Engineer: The target is an MPN domain-containing protein from Anaerolineaceae.

Target sequence: MQQLTLLNDAHSSAVQVKRAEMVRQKLIRICEELNAIYHSRPTDRPAINSQYAAADLLRPFLSHLDHEEFWVVLMDTKNRVQKLVQLYKGTVSTANVRVAEVFRIPIIENSRSILIAHNHPSGDPTPSPEDVNVTRDIVKAGKLLEIEVLDHLVIGSGERWVSLKERGLGF

Starting minibinder sequence: MSREVYSELMRLLGEAMKAYHVEGDNERFIRIMRRVLRIVKEHGVSEKVYRMVENLIEEVAAQ

Co-folded model of the target and the binder:
Amino acid sequence: MQQLTLLNDAHSSAVQVKRAEMVRQKLIRICEELNAIYHSRPTDRPAINSQYAAADLLRPFLSHLDHEEFWVVLMDTKNRVQKLVQLYKGTVSTANVRVAEVFRIPIIENSRSILIAHNHPSGDPTPSPEDVNVTRDIVKAGKLLEIEVLDHLVIGSGERWVSLKERGLGF
Amino acid sequence: MSREVYSELMRLLGEAMKAYHVEGDNERFIRIMRRVLRIVKEHGVSEKVYRMVENLIEEVAAQ
Repeated sequence: MQQLTLLNDAHSSAVQVKRAEMVRQKLIRICEELNAIYHSRPTDRPAINSQYAAADLLRPFLSHLDHEEFWVVLMDTKNRVQKLVQLYKGTVSTANVRVAEVFRIPIIENSRSILIAHNHPSGDPTPSPEDVNVTRDIVKAGKLLEIEVLDHLVIGSGERWVSLKERGLGF
Repeated sequence: MSREVYSELMRLLGEAMKAYHVEGDNERFIRIMRRVLRIVKEHGVSEKVYRMVENLIEEVAAQ
């Protein structure tokens, strides 16, 4: 009696979680399509830089979170954003990032370059020492794999973000 | 599409994400996404994007 009610509540929660994930994925696809359309105009500005395109695309998904997420951005042969891959969510620290997992999808997709990104729930995009350490390891692995790591972005609140490459951190 | 149109669409999509996933406010989500739909149509951004947005509105409305 009480157990049947609890099971129905758990089932209803699982349906809601699945719905939320599906809505999220569809929003990602819409953002990817808009980003591709806007940044695919070669006559405008070829310097729609990969880091700025990635920041534009990631901000809707990362700037409001109360937890850390770690993402990999696959770049096409012209270093334009092609696809977003979420690797980790619910993890508190970049110290939990496994280098092998960063490169799994890029290898499968034959990507020549990637950009990595995560957010700080505090809203402050200032990189931590752990962020720099993991970046160094990922950059080294990318060199061995011949998959260039173009940058590591830290997404803060609003429109704030930081490039570790621009700051000479880990590159 | 212009930078202004692109920036507004991305801002609205971020607000829609918040409305659905943080606030649980499906009515606000649908209002925002209908504004996205109008902008995409008015500026001729993409027929594909228009249909993707339209389909998502219908899915959330059916919840």

Analyst: All structures and binding changes here are computational predictions, not experimental observations.

Engineer: The first trial is R3Q+L9M, in the binder's first helix. R3 rests against the target's Y38, and L9 against its L34. What happens?

Analyst: Predicted binding is about the same, so the starting design remains the reference, the one to beat. Q3 and M9 keep those partners, which suggests that neither contact needs its exact original side chain.

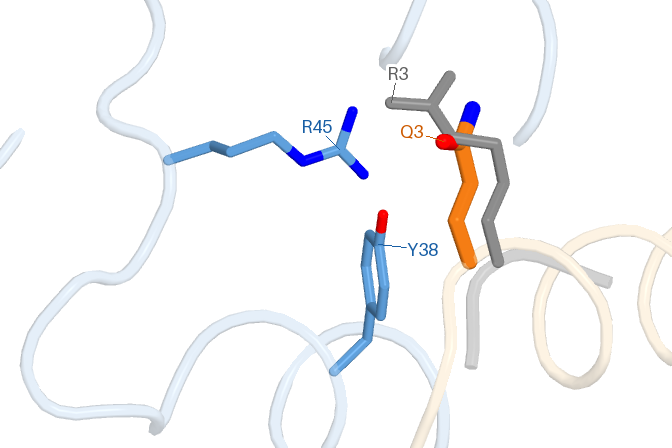
R3Q beside target Y38 and R45, with the old side chain gray, the new one orange and target residues blue. Throughout, dashed lines are the polar contacts of just the one model drawn; the text follows the consensus of the predictions, so the two can differ.

Engineer: What about Y6F+E59R? Binder Y6 touches target L34, N35, Y38 and D56, hydrogen-bonding to N35. E59, in the third helix, forms a salt bridge with target K26.

Analyst: The pair is predicted to bind better and becomes the reference. F6 keeps L34, N35 and Y38 but loses D56 and the hydrogen bond. R59 lies against target M22, despite the like charge of K26 nearby. Added nonpolar contact may outweigh the lost polar bonds, but neither mutation can be credited alone.

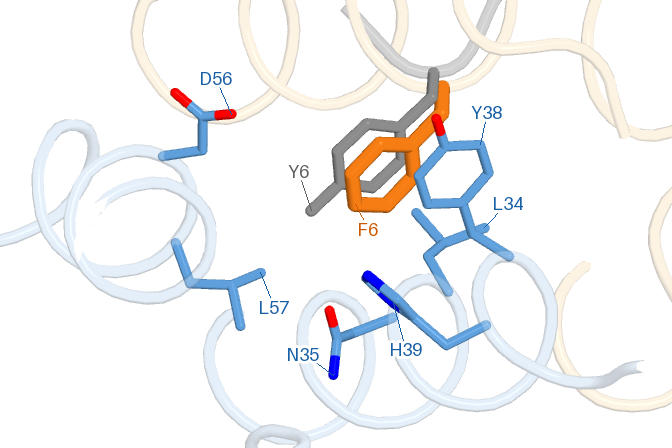
Y6F among target L34, N35, Y38 and D56.

Engineer: Binder S7, in the first helix, has no stable contact with the target. How does S7R do?

Analyst: It makes little difference in silico and is dropped. R7 forms salt bridges with target D56 and E159, but also approaches the target's own R59. That repulsion, or the cost of pulling charges out of water, may cancel the benefit.

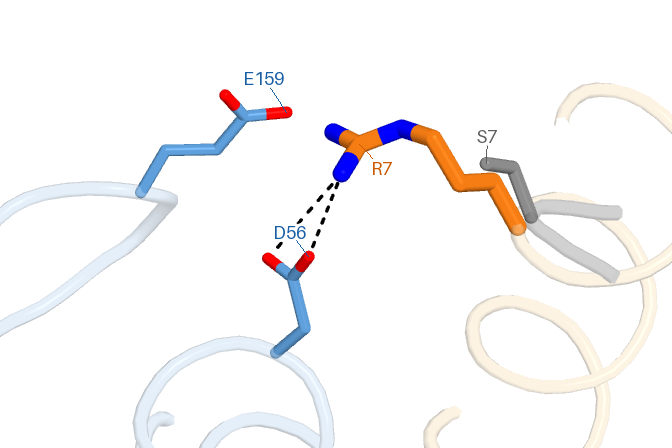
S7R with target D56 and E159.

Engineer: And K18Y+R31E? Binder K18 touches target H64, while R31, in the second helix, has no steady partner on the target.

Analyst: This trial underperforms in silico, so the reference stands. Y18 still touches H64 and E31 stays out of contact. Elsewhere, binder M10 loses target L34 and binder M17 loses target F61. That looser packing could be the cause, though either mutation might be responsible.

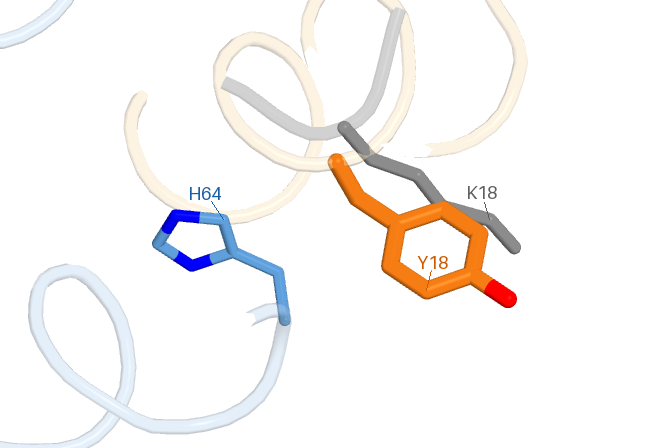
K18Y next to target H64.

Engineer: Binder Y20, late in the first helix, lies on target A20 and V23. What does Y20F do?

Analyst: It is computed to be neutral and is not kept. F20 holds both contacts and adds target R19, so the hydroxyl appears dispensable.

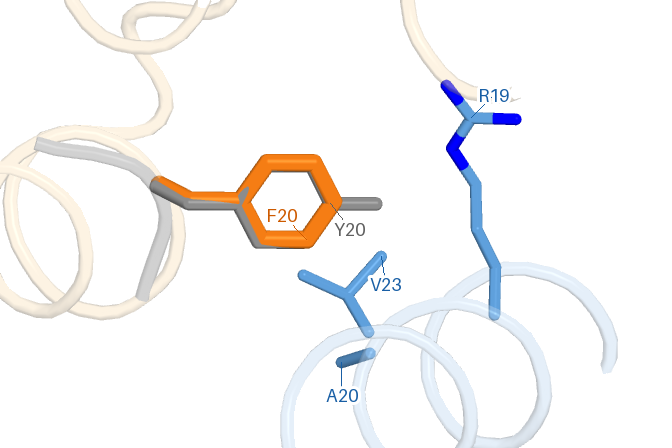
Y20F with target R19, A20 and V23.

Engineer: F6Y+Y20I replaces that same tyrosine and restores the hydroxyl at binder position 6, where F6 touches target L34, N35 and Y38. How does it compare?

Analyst: It is predicted to bind about as well as the reference, which stays. Y6 regains D56 and the hydrogen bond to N35, while I20 reaches only target V23. Unless the two mutations offset each other, position 6 accepts either ring and position 20 can do without one.

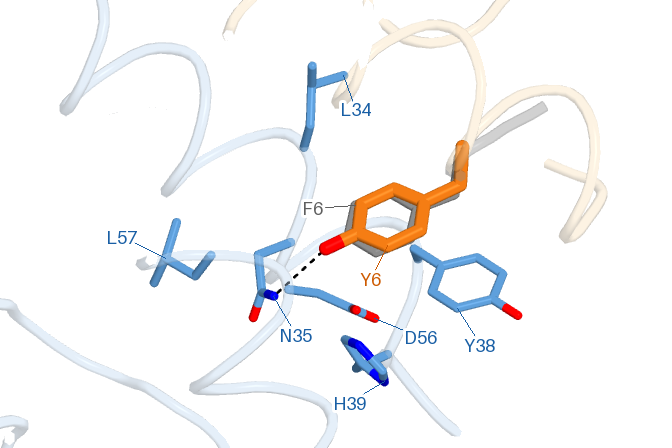
F6Y among target L34, N35, Y38 and D56.

Engineer: R3W+Q63V alters both ends of the binder. R3 contacts target Y38, and the terminal Q63 contacts target R19. What is the result?

Analyst: The combination is computed to be unfavorable and is discarded. W3 spreads over target Y38, P46 and I48, but V63 lets go of R19, and binder M17 loses target R24 and F61. The bulky ring may shift how the binder sits, or the glutamine may matter; this trial cannot separate the two.

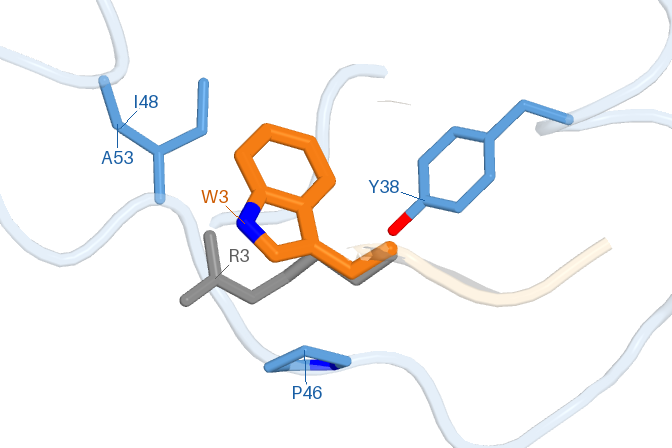
R3W near target Y38, P46 and I48, with the old binder overlaid on the new pose.

Engineer: Binder M10, midway along the first helix, now touches target C31 and L34. What about M10I?

Analyst: It outperforms the reference in silico and is carried forward. I10 keeps C31 and trades L34 for target L57. As the only mutation, it earns the credit. A compact, branched side chain may fit this hydrophobic patch with less flexibility to lose than methionine.

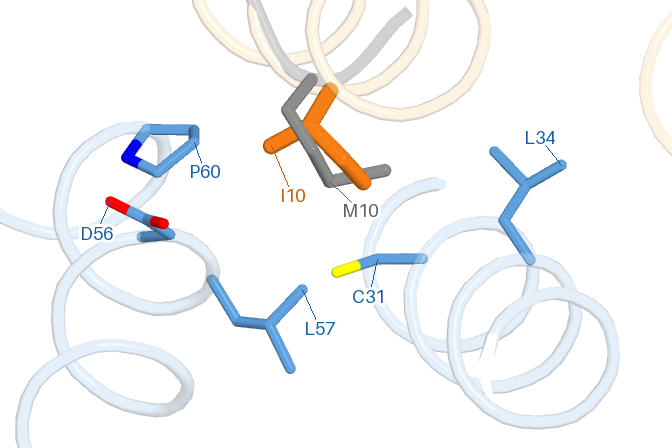
M10I amid target C31, L34, L57 and P60.

Engineer: One helical turn along, binder L13 sits against target I30 and C31. How does L13F fare?

Analyst: Predicted binding hardly moves, and leucine stays. F13 keeps both partners and also reaches target L34. There seems to be room for a ring, but no reward for it.

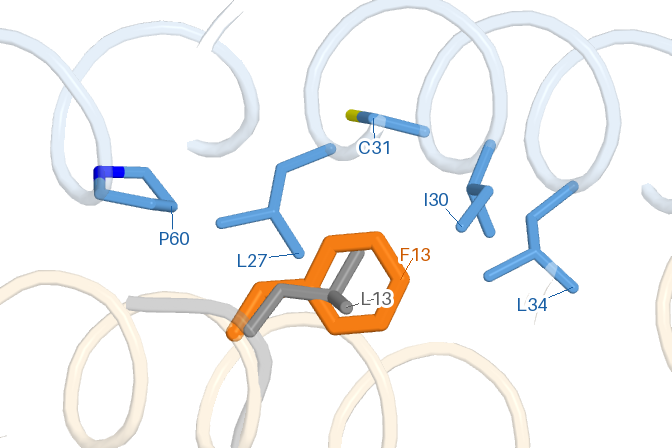
L13F facing target I30, C31 and L34.

Engineer: Next is M17E+V22I. Binder M17 lies against target R24, L27 and F61, while V22, at the end of the first helix, only grazes target H64.

Analyst: Together they are computed to be favorable, and both enter the reference. E17 forms a salt bridge with R24 and touches F61 and H64, giving up L27. I22 makes fuller contact with H64. A polar side chain plausibly suits a site bordered by arginine and histidine, though this trial alone cannot apportion the gain.

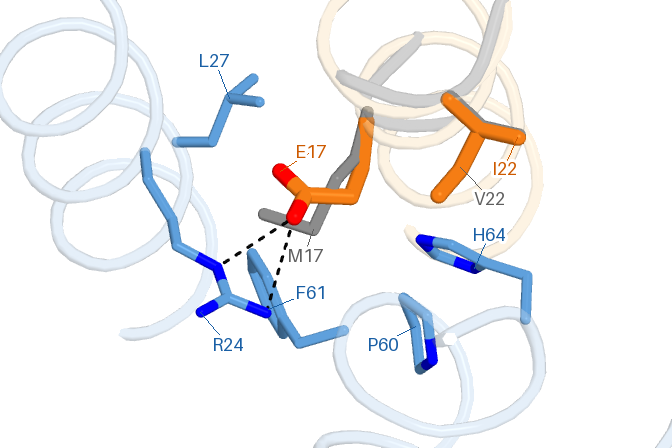
M17E+V22I with target R24, L27, F61 and H64.

Engineer: What of R3K+M52L? Binder R3 leans on target Y38, and M52, in the third helix, on target R29, I30 and E33.

Analyst: The pair ties with the reference in silico, and neither is adopted. K3 still meets Y38, and L52 holds R29 and I30 without E33. Both swaps conserve the side chain's character, which is probably enough here.

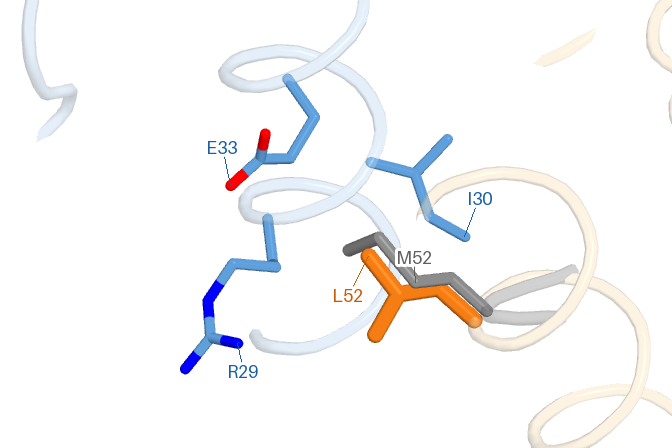
M52L against target R29, I30 and E33.

Engineer: In the current reference, binder I10 touches target L57, while E17 pairs with target R24 and touches F61 and H64. What does I10M+E17D do?

Analyst: Predicted binding is similar, so I10 and E17 remain. M10 contacts target C31, L34 and P60. D17 keeps the salt bridge, touches target L27 and F61, and hydrogen-bonds to H64. Since isoleucine was favored earlier, either aspartate compensates for its loss or its advantage depends on the surrounding residues.

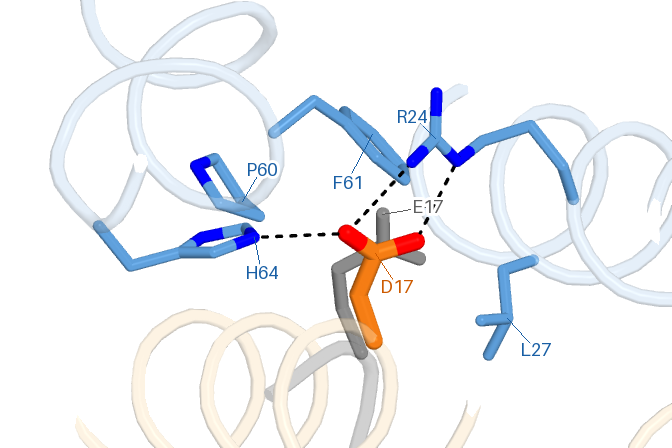
E17D near target R24, L27, F61 and H64.

Engineer: I22A trims the binder side chain that rests on target H64. Does that register?

Analyst: It is neutral in silico, and the reference keeps I22. A22 scarcely reaches H64, so that contact seems to contribute little. By inference, M17E is the likelier source of the gain from M17E+V22I.

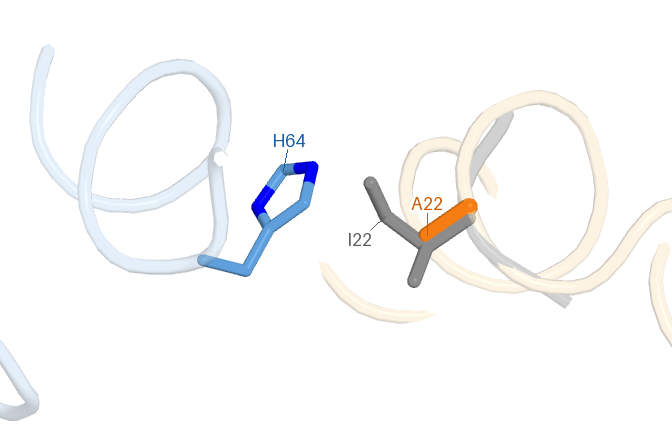
I22A beside target H64.

Engineer: E17Q+K48N changes two charged binder residues. E17 has its salt bridge to target R24, and K48, in the third helix, has one to target E33. How does that go?

Analyst: Computed binding is essentially unchanged, and so is the reference. Q17 hydrogen-bonds to target R24, H64 and the backbone of F61, while N48 only brushes E33. Hydrogen bonds may substitute for charge at position 17, and the bridge from position 48 looks nonessential.

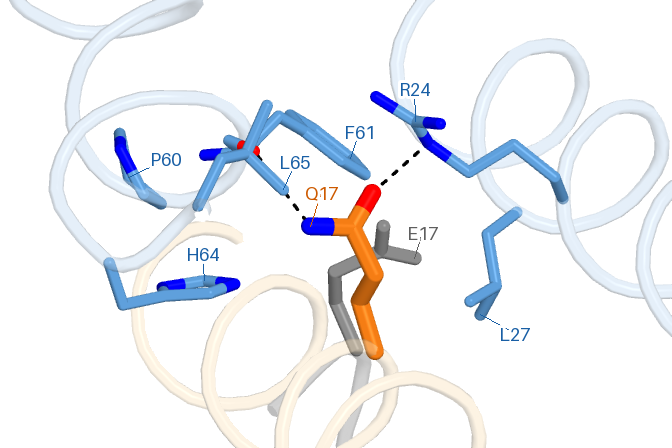
E17Q with target R24, L27, F61 and H64.

Engineer: Binder L9 has target L34 as its partner. What happens with L9A?

Analyst: The variant is predicted to bind about equally well and is not retained. A9 all but loses L34, but binder I10 now touches that residue and may cover for the missing leucine.

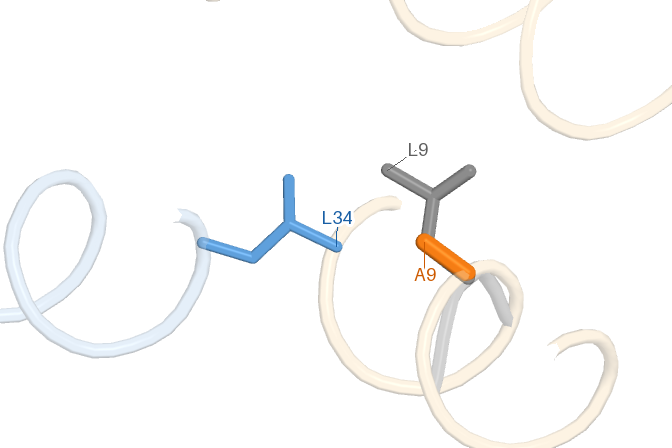
L9A next to target L34.

Engineer: And L13Y, where the binder's leucine contacts target I30 and C31?

Analyst: It is predicted to bind far worse and is rejected. Y13 touches target L27, I30 and L34 but not C31, and binder I10 loses target L57. Phenylalanine was tolerated here, albeit in an earlier reference, so the ring alone is an unlikely culprit. More probably, the hydroxyl is forced into a nonpolar site, where it sheds water without finding a hydrogen-bond partner.

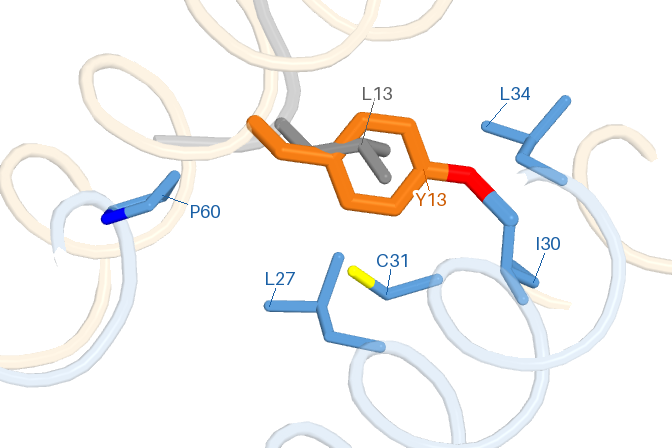
L13Y among target L27, I30, C31 and L34.

Engineer: How about M1L+I22T? Binder M1, ahead of the first helix, touches target L34, I37 and Y38, and I22 touches target H64.

Analyst: The effect is computed to be negligible, leaving the reference in place. L1 keeps I37 and Y38 but not L34, and T22 hydrogen-bonds to H64. Both positions appear permissive, in line with the alanine result at 22.

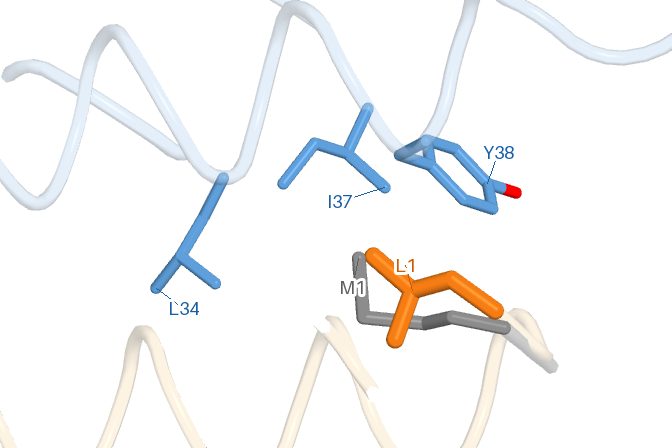
M1L with target L34, I37 and Y38.

Engineer: Which design comes out best overall?

Analyst: The one carrying Y6F+M10I+M17E+V22I+E59R. It is predicted to bind far better than the starting design, and its interface is modelled with confidence.

Final sequence: MSREVFSELIRLLGEAEKAYHIEGDNERFIRIMRRVLRIVKEHGVSEKVYRMVENLIERVAAQ

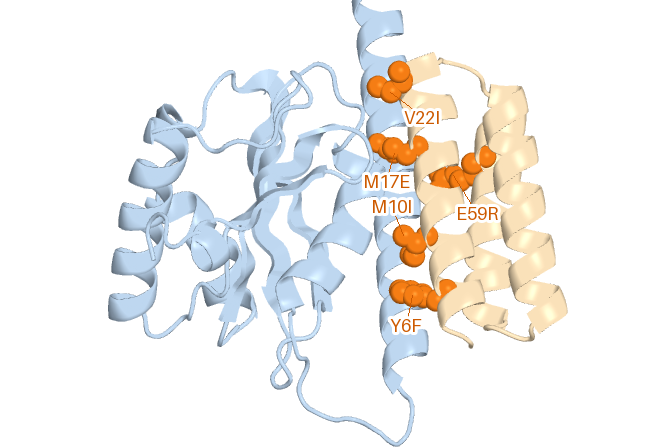
The whole final complex, with the target pale blue, the binder pale orange and side chains that differ from the start as orange spheres.

Engineer: What does this target want from a binder, then?

Analyst: The predictions favor a nonpolar face laid along the target helix bearing V23, L27, I30, C31, L34 and Y38. On the binder's first helix, that means an aromatic ring at 6, a hydrophobic residue at 10, preferably isoleucine, and leucine or phenylalanine at 13. Binder F29, M33, V49, V53 and L56 complete that face in the model, though no trial varies them.

Near target R24 and H64, the predictions lean toward a polar residue at binder position 17. Glutamate fits, and aspartate and glutamine each hold up alongside another mutation. Arginine at 59, against target M22, belongs to a favorable pair but is never tested alone. Binder positions 1, 9, 20, 22, 48 and 52 tolerate the replacements tried, and extra salt bridges from position 7 bring no predicted gain.

The clearest thing to avoid is tyrosine at 13, probably because it puts a polar group in the hydrophobic center of the interface. The predictions also disfavor K18Y+R31E and R3W+Q63V, both of which coincide with lost packing between the binder's first helix and target L34 and F61.